# Reshaping a nanobody against a DUF971 protein

The target is a DUF971 domain-containing protein from Colwelliaceae: MKITRFTLAADTATLTLDFIEQKDQEQQYQLSFEYLRVFSPVKSAPAKGKQAQGANPSQVSGWEIPLIAHKKQVLLKKIEAAGKHGYRFIFDDQHQAIYSEAYLLGLCRQQQVLWPEYLNAMKNNKLTREANISITQL

The starting binder is a 118-residue nanobody: EVQLVESGGGLVQPGGSLTLSCAASGSNFEAYPMAWYRQAPGKKRELVAGIVLVDYTPYMDSVKGRFTISRDNAKNSVYLQMNSLRAEDTAVYYCAAKRIFSRGAVYWGQGTLVTVSS

The predicted pose of the binder on its target:
């Protein structure tokens, strides 16, 4: 499994990924910039400070994806190769993360499950996908 | 709601290998990040490995390169392949699940004992 092409479409805020599978079978997936942003790989949690605060062995950390709001208008600015680690994605909210090929394929294959879960979580927590405060809103 | 059942624990010699399995019951298994924890006698329960998506798999430092977490969504199962086992890996191993984005409780299995001893 190997990514052969990235195509950024700023007008639709989408990334198209072309993959080649076994036997030279091609597959194409389309992901929104928002989906990529809100499912960005999570860095290792800074567990020391939070673990010392009311430590609970049943507490889940280091493998959660945080619920991130206000990213409906985010743009993916740049994709840079990061060697064997994958690709560095740089967003216009100054966020960046490294997405491996396997991680990107996982996002592609699981978006029909993951995207509705995100939308449900946003609704259940009464959060908005809309960008934060607009300066023109006086 | 999800119910978790671990299996595959047992007695193994140092340097040996063991595969732990966790079967999940309930719907929407794909919406659940999964993890393995362990608890040795007299120690706190600690994260061994997590699996959120296919390639987002954090490991504790002492098991990197020796343990591999994986999941099979078609079988509603998560696995922990343990290689090059050491005496300090002796513990009760627990499967854990939490619905993605949920503030709800972590679901735990009942645990499976792994003993690494001559």
């Amino acid at each position: 499994m190997k990514i052969t092409r990235f195509t950024l479409a700023a007008d639709t805020a989408t990334l198209t990924l072309d993959f080649i599978e076994q036997k030279d079978q091609e597959q194409q997936y389309q992901l929104s910039f928002e989906y990529l942003r809100v499912f960005s790989p999570v860095k290792s949690a800074p567990a020391k400070g939070k673990q010392a605060q009311g430590a609970n062995p049943s507490q889940v950390s280091g493998w959660e994806i945080p619920l991130i709001a206000h990213k409906k208008q985010v743009l993916l600015k740049k994709i840079e190769a990061a060697g064997k680690h994958g690709y560095r994605f740089i967003f216009d909210d100054q966020h960046q993360a490294i997405y491996s090929e396997a991680y990107l394929l996982g996002l592609c294959r699981q978006q029909q499950v993951l995207w509705p879960e995100y939308l449900n979580a946003m609704k259940n927590n009464k959060l908005t996908r809309e960008a934060n405060i607009s300066i023109t809103q006086l | 709601e999800v119910q978790l059942v671990e299996s595959g624990g047992g007695l193994v010699q140092p340097g040996g290998s063991l595969t732990l399995s966790c079967a999940a019951s309930g719907s929407n298994f794909e919406a659940y990040p999964m993890a393995w924890y362990r608890q040795a006698p007299g120690k706190k329960r600690e994260l061994v490995a997590g699996i959120v998506l296919v390639d987002y798999t954090p490991y504790m430092d002492s098991v990197k390169g020796r343990f591999t977490i994986s999941r099979d969504n078609a079988k509603n199962s998560v696995y922990l392949q343990m290689n090059s086992l050491r005496a300090e890996d002796t513990a009760v191993y627990y499967c854990a699940a939490k619905r993605i984005f949920s503030r709800g409780a972590v679901y735990w299995g009942q645990g499976t004992l792994v003993t690494v001893s001559s």

Residues are numbered sequentially along each chain, not by an antibody scheme. Every structure and binding outcome here is computed rather than measured.

The nanobody surrounds the target's W63, a loop tryptophan, with P33, A35, Y37, L47, V52, P58, A96 and K98. Its CDR2 loop also reaches the helix carrying target Y103. In CDR3, F101 sits among largely nonpolar residues, while K98 and R99 form salt bridges with target E64 and E117.

## A97Q and I100N

Probably, A97Q with I100N leaves the modelled binder holding the target far less tightly. Both lie in CDR3, where A97 grazes target W63 and I100 rests against target I65 and E117. The variant has no reliable pose, so we can only infer that polar amides fit poorly here. The starting design remains the running best.

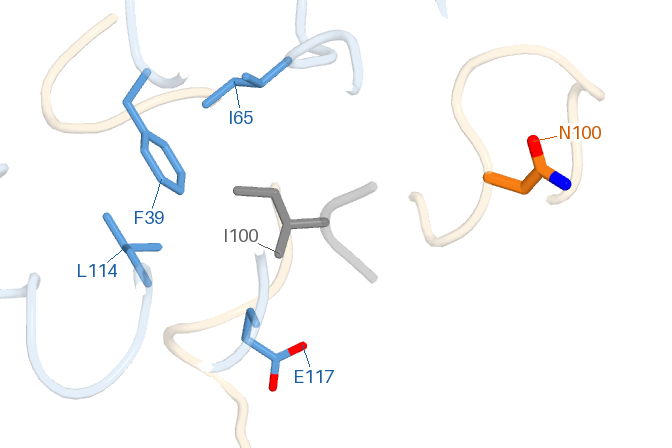
I100N overlaid on the earlier pose near target F39, I65 and E117, with the old side chain gray, the new one orange and target residues blue. The close-ups each come from a single predicted structure, whose polar contacts are dashed; the text follows the consensus of the predictions, so the two can differ.

## A35S and D55R

One would expect the A35S and D55R variant to bind far more weakly than the running best. A35 in CDR1 touches target W63, while D55 in CDR2 hydrogen-bonds to target S100 and meets A102 and Y103. A long, positive arginine could disrupt that arrangement, but without a dependable pose, the serine remains a suspect too. Neither is kept.

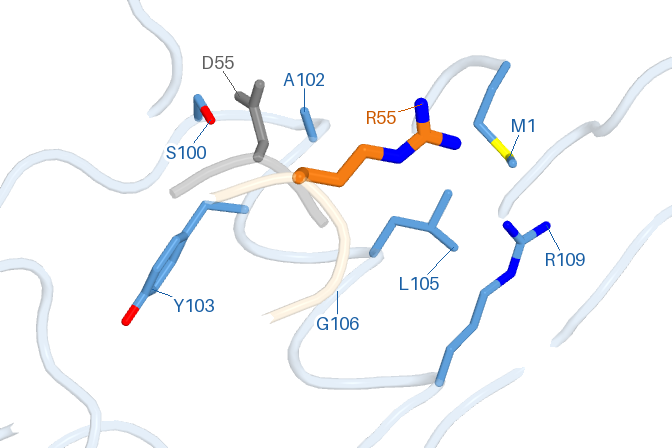
D55R beside target S100, A102 and Y103.

## V52K and F101D

Scoring V52K with F101D suggests much poorer predicted binding. V52 in CDR2 contacts target W63 and I65, and F101 fills a pocket of target F39, I65, P66, L67, E117, Y118 and A121. Putting charges into these greasy sites is probably costly. No convincing pose emerges, and both changes are dropped.

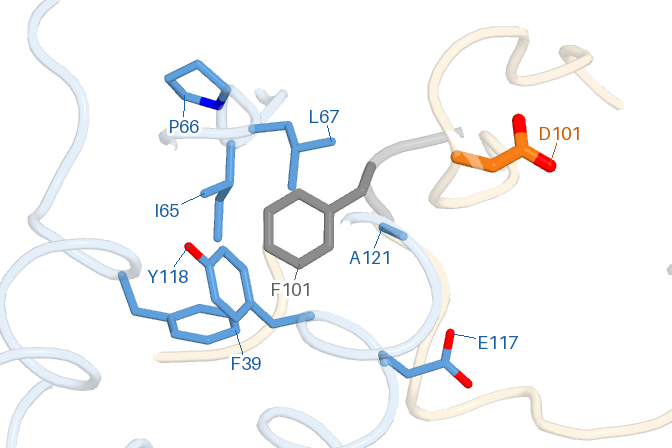
F101D overlaid on the earlier pose among target F39, I65, L67 and Y118.

## Y56N and P58Q

Y56N with P58Q probably leaves the modelled binder gripping more tightly. In CDR2, Y56 lies against target V42 and hydrogen-bonds to the backbone of V42 and G62, whereas N56 leans on target Y103. Position 58 moves from target W63 to G62, and binder D55 loses target A102. These contacts do not obviously explain the gain, but this design becomes the running best.

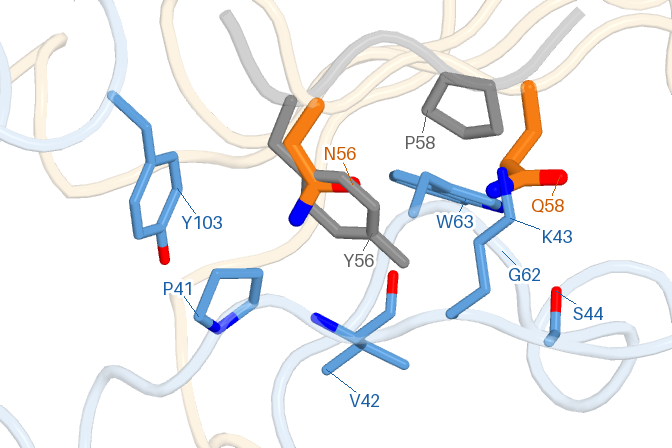
Y56N and P58Q near target V42, G62, W63 and Y103.

## L53K and F101L

Compared with the running best, L53K with F101L is expected to bind far more weakly. L53 in CDR2 lies against target Y103 and L107, an unpromising place for a charge, and leucine may underfill the pocket that holds binder F101. The variant cannot be placed reliably, so both explanations are tentative. It is set aside.

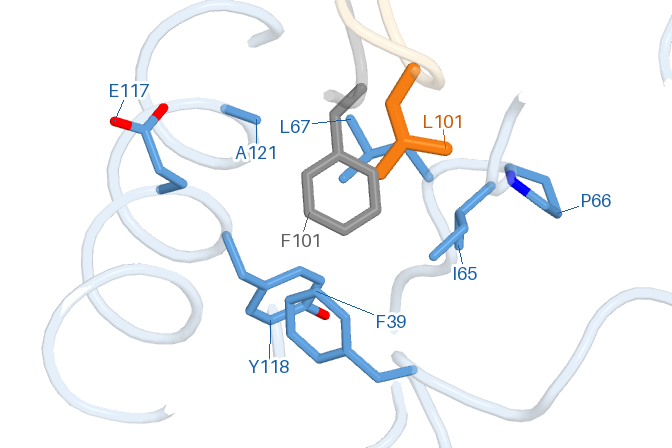
F101L overlaid on the earlier pose among target F39, L67, Y118 and A121.

## G50E and V52P

The calculations for G50E with V52P suggest much poorer binding. In CDR2, G50 just brushes target W63, and V52 meets both W63 and I65. Glutamate may crowd the tryptophan and proline may distort the binder's backbone, though there is no trustworthy pose to check. Neither carries forward.

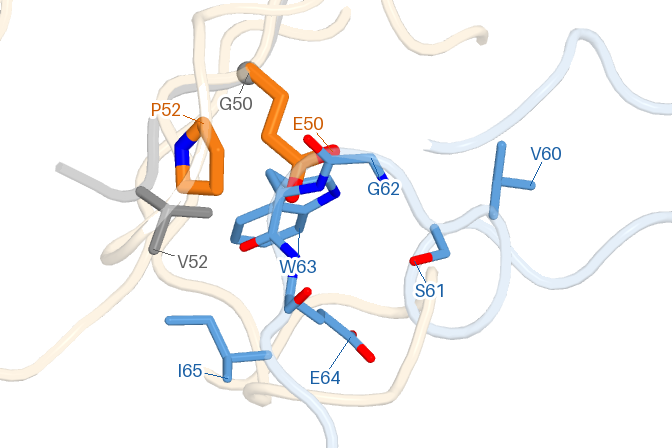
V52P and G50E overlaid on the earlier pose near target W63, E64 and I65.

## A35M and F101W

Probably, A35M with F101W loosens the predicted hold. W101 keeps most pocket contacts and adds a hydrogen bond to the target's I65 backbone, but loses P66. M35 only skims target W63, and binder P33 and Y37 stop packing against that ring. Extra bulk seems to unsettle the fit, and the running best stands.

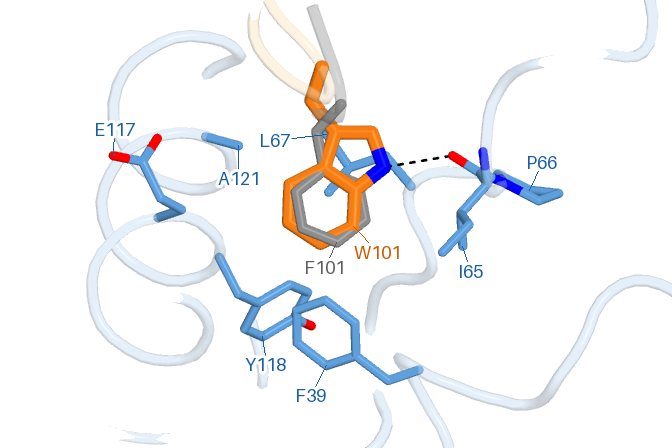
F101W among target F39, I65, P66 and Y118.

## A31V and K98I

One would expect A31V with K98I to bind more weakly than the running best. The pose shifts, and position 31 in CDR1 trades target E117 for Q110, V113 and L114. I98 still touches target W63 but cannot pair with E64, and binder R99 loses its bridge to target E117. The lost charge pairs may outweigh the new packing. Both changes are discarded.

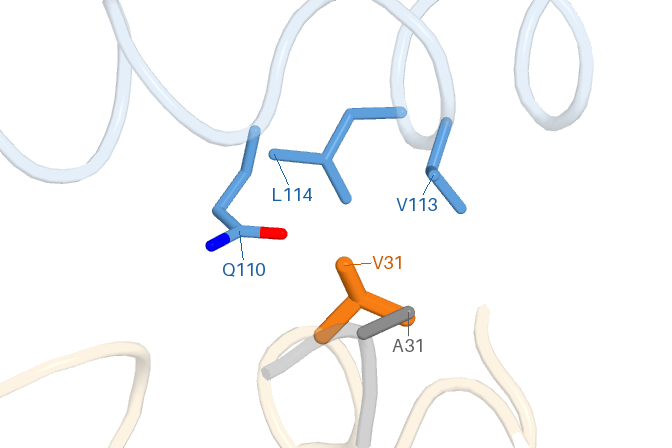
A31V near target Q110, V113 and L114, with the old binder overlaid on the new pose.

## A35Y and V106L

Scoring A35Y with V106L suggests much better predicted binding. Y35 spans target V60 and W63 and hydrogen-bonds to the W63 backbone. In CDR3, where V106 only grazes target W63, L106 settles against target S58 and V60.

The pose shifts: binder P33, Y37 and V52 give up packing on target W63, while D55 gains target A102 and Y103, and N56 gains target P41. The larger side chains plausibly cover the target loop better together. Both join N56 and Q58 in the running best.

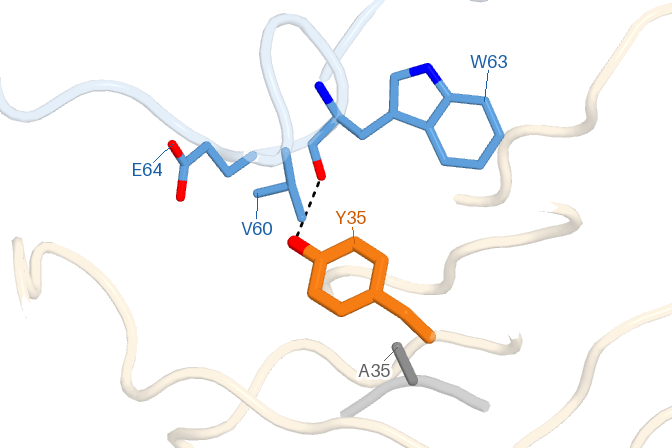
A35Y beside target V60, W63 and E64.

## Y35F and Y59F

Y35F with Y59F probably leaves the modelled binder holding about as tightly. F35 loses the backbone hydrogen bond but still covers target V60 and W63. Position 59 in CDR2 hardly reaches W63 with either ring. This hints that the ring at 35 matters more than its hydroxyl. The running best keeps both tyrosines.

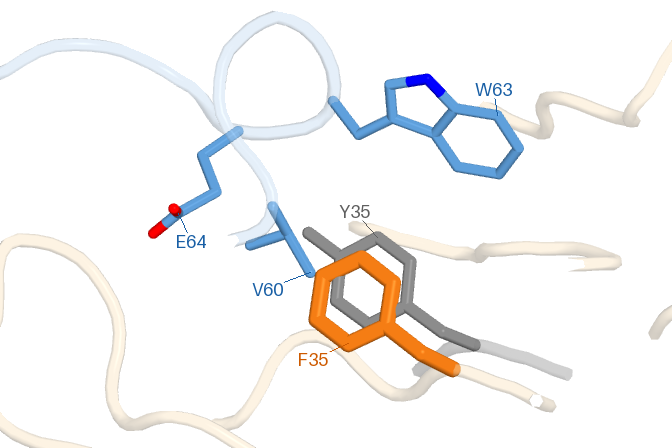
Y35F beside target V60, W63 and E64.

## R99S and G104F

The R99S and G104F variant is expected to bind far more weakly than the running best. Serine cannot replace arginine's salt bridge with target E117. Also in CDR3, G104 has no lasting contact, and F104 merely brushes target S58. Binder D55 loses target Y103, and Q58 loses its bond to the target's V42 backbone. The missing bridge is a plausible cause, though not isolated, and neither change stays.

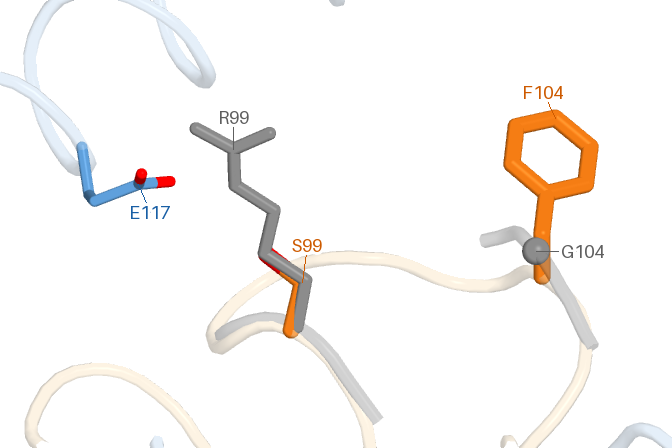
R99S and G104F with target E117.

## N56Y and Q58Y

Modelling N56Y with Q58Y suggests poorer binding. Y56 retains asparagine's hydrogen bond to the target's V42 backbone and adds contacts with W63 and I65. Q58 in the running best bonds to the backbone of target V42 and A45, whereas Y58 keeps only the W63 contact. Added aromatic surface apparently cannot replace those bonds, and the pair is dropped.

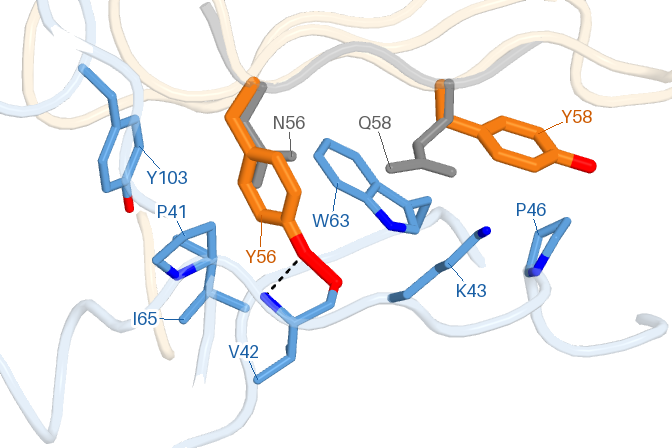
N56Y and Q58Y near target P41, V42, W63 and Y103.

## Y35A and Q58P

Probably, restoring the starting residues through Y35A and Q58P weakens predicted binding. A35 touches target W63 but loses V60 and the backbone bond. P58 meets target S44 and W63, yet cannot donate glutamine's hydrogen bonds. Binder P33, Y37 and V52 regain contacts with W63, seemingly without making up the difference. The running best is unchanged.

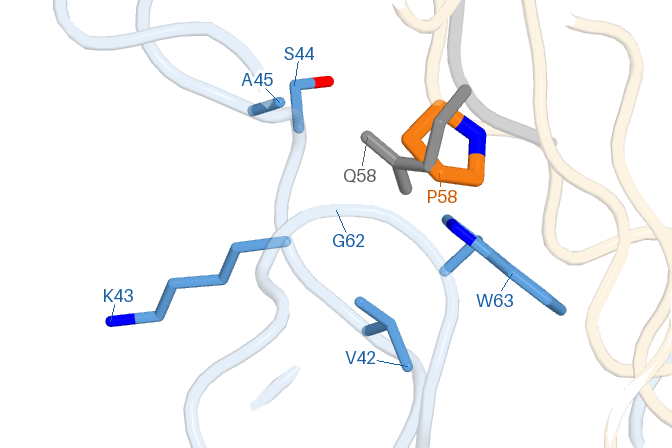
Q58P near target V42, S44, A45 and W63.

## E30H and G50V

One would expect E30H with G50V to bind more weakly than the running best. H30 in CDR1 keeps glutamate's contact with target Q110 and adds V113. V50 presses on target W63, which glycine scarcely reaches. However, binder Y35 loses its backbone bond and I100 trades target E117 for I65. Valine may nudge the target loop, but the cause is unclear. Neither is adopted.

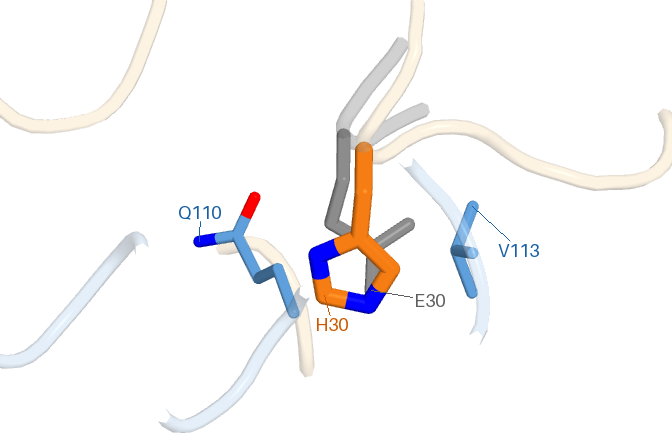
E30H beside target Q110 and V113.

## Y35A and A105L

Scoring Y35A with A105L points to poorer predicted binding. Alanine at 35 again gives up target V60 and the W63 backbone bond, while binder D55 loses target A102 and Y103. Position 105 in CDR3 makes no steady contact before or after, so the missing ring is the likelier cause. The running best stays.

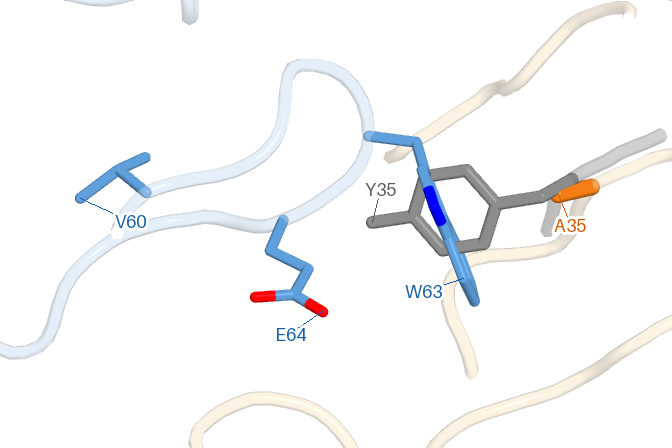
Y35A beside target V60, W63 and E64.

## Y35T and N56L

Y35T with N56L probably leaves the modelled binder less tightly bound. T35 loses the tyrosine's hold on target V60 and W63. L56 lies against target P41, W63 and Y103 but lacks asparagine's bond to the V42 backbone. Binder Q58 also loses its V42 bond, and K98 its bridge to target E64. Either change could be responsible, and neither is kept.

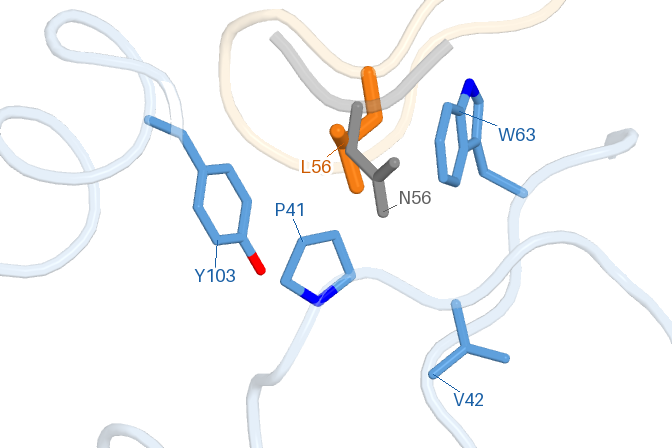
N56L near target P41, V42, W63 and Y103.

## K98N and A105Q

Compared with the running best, K98N with A105Q is expected to bind more weakly. Short, neutral N98 barely reaches target E64, lysine's salt-bridge partner, and position 105 still has no stable contact. The lost charge pair is the simplest explanation. This design is set aside.

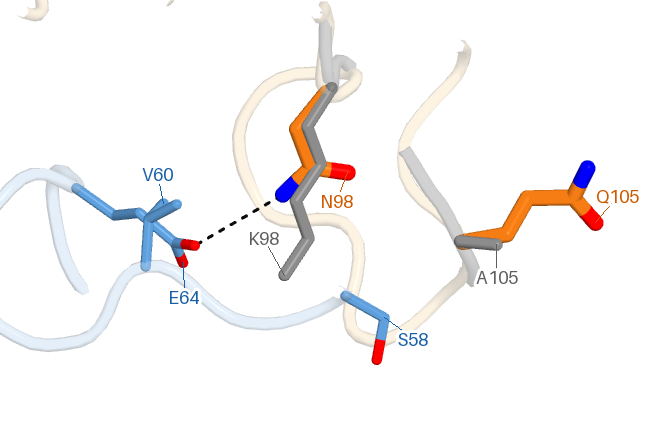
K98N and A105Q near target S58, V60 and E64.

## The final design

The best design overall carries A35Y, Y56N, P58Q and V106L. It has a confidently modelled interface and is predicted to bind far better than the start.

Its sequence is: EVQLVESGGGLVQPGGSLTLSCAASGSNFEAYPMYWYRQAPGKKRELVAGIVLVDNTQYMDSVKGRFTISRDNAKNSVYLQMNSLRAEDTAVYYCAAKRIFSRGALYWGQGTLVTVSS

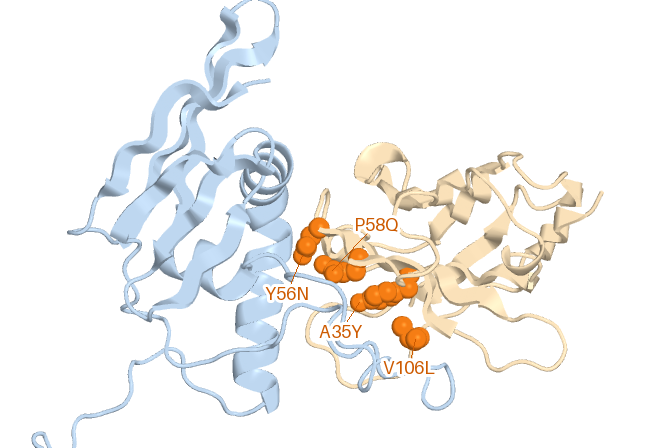
The final complex, with the target pale blue, the binder pale orange and the side chains changed by A35Y, Y56N, P58Q and V106L as orange spheres.

## What this target wants

Because the changes come in pairs, single-position preferences are inferences. Against the target loop holding S58, V60 and W63, the predictions favor an aromatic ring at binder position 35, tyrosine or phenylalanine, alongside leucine at 106. In CDR2, they favor the amides N56 and Q58, which hydrogen-bond to the target backbone around V42 and A45, with D55 facing target S100 and nonpolar residues at 52 and 53.

In CDR3, they favor positive charges at 98 and 99 opposite target E64 and E117, a hydrophobic residue at 100, and phenylalanine at 101 in the pocket around target F39, L67 and Y118. They disfavor designs that remove those salt bridges, put charges into the nonpolar contacts, resize F101, enlarge G50 or strip the ring from position 35.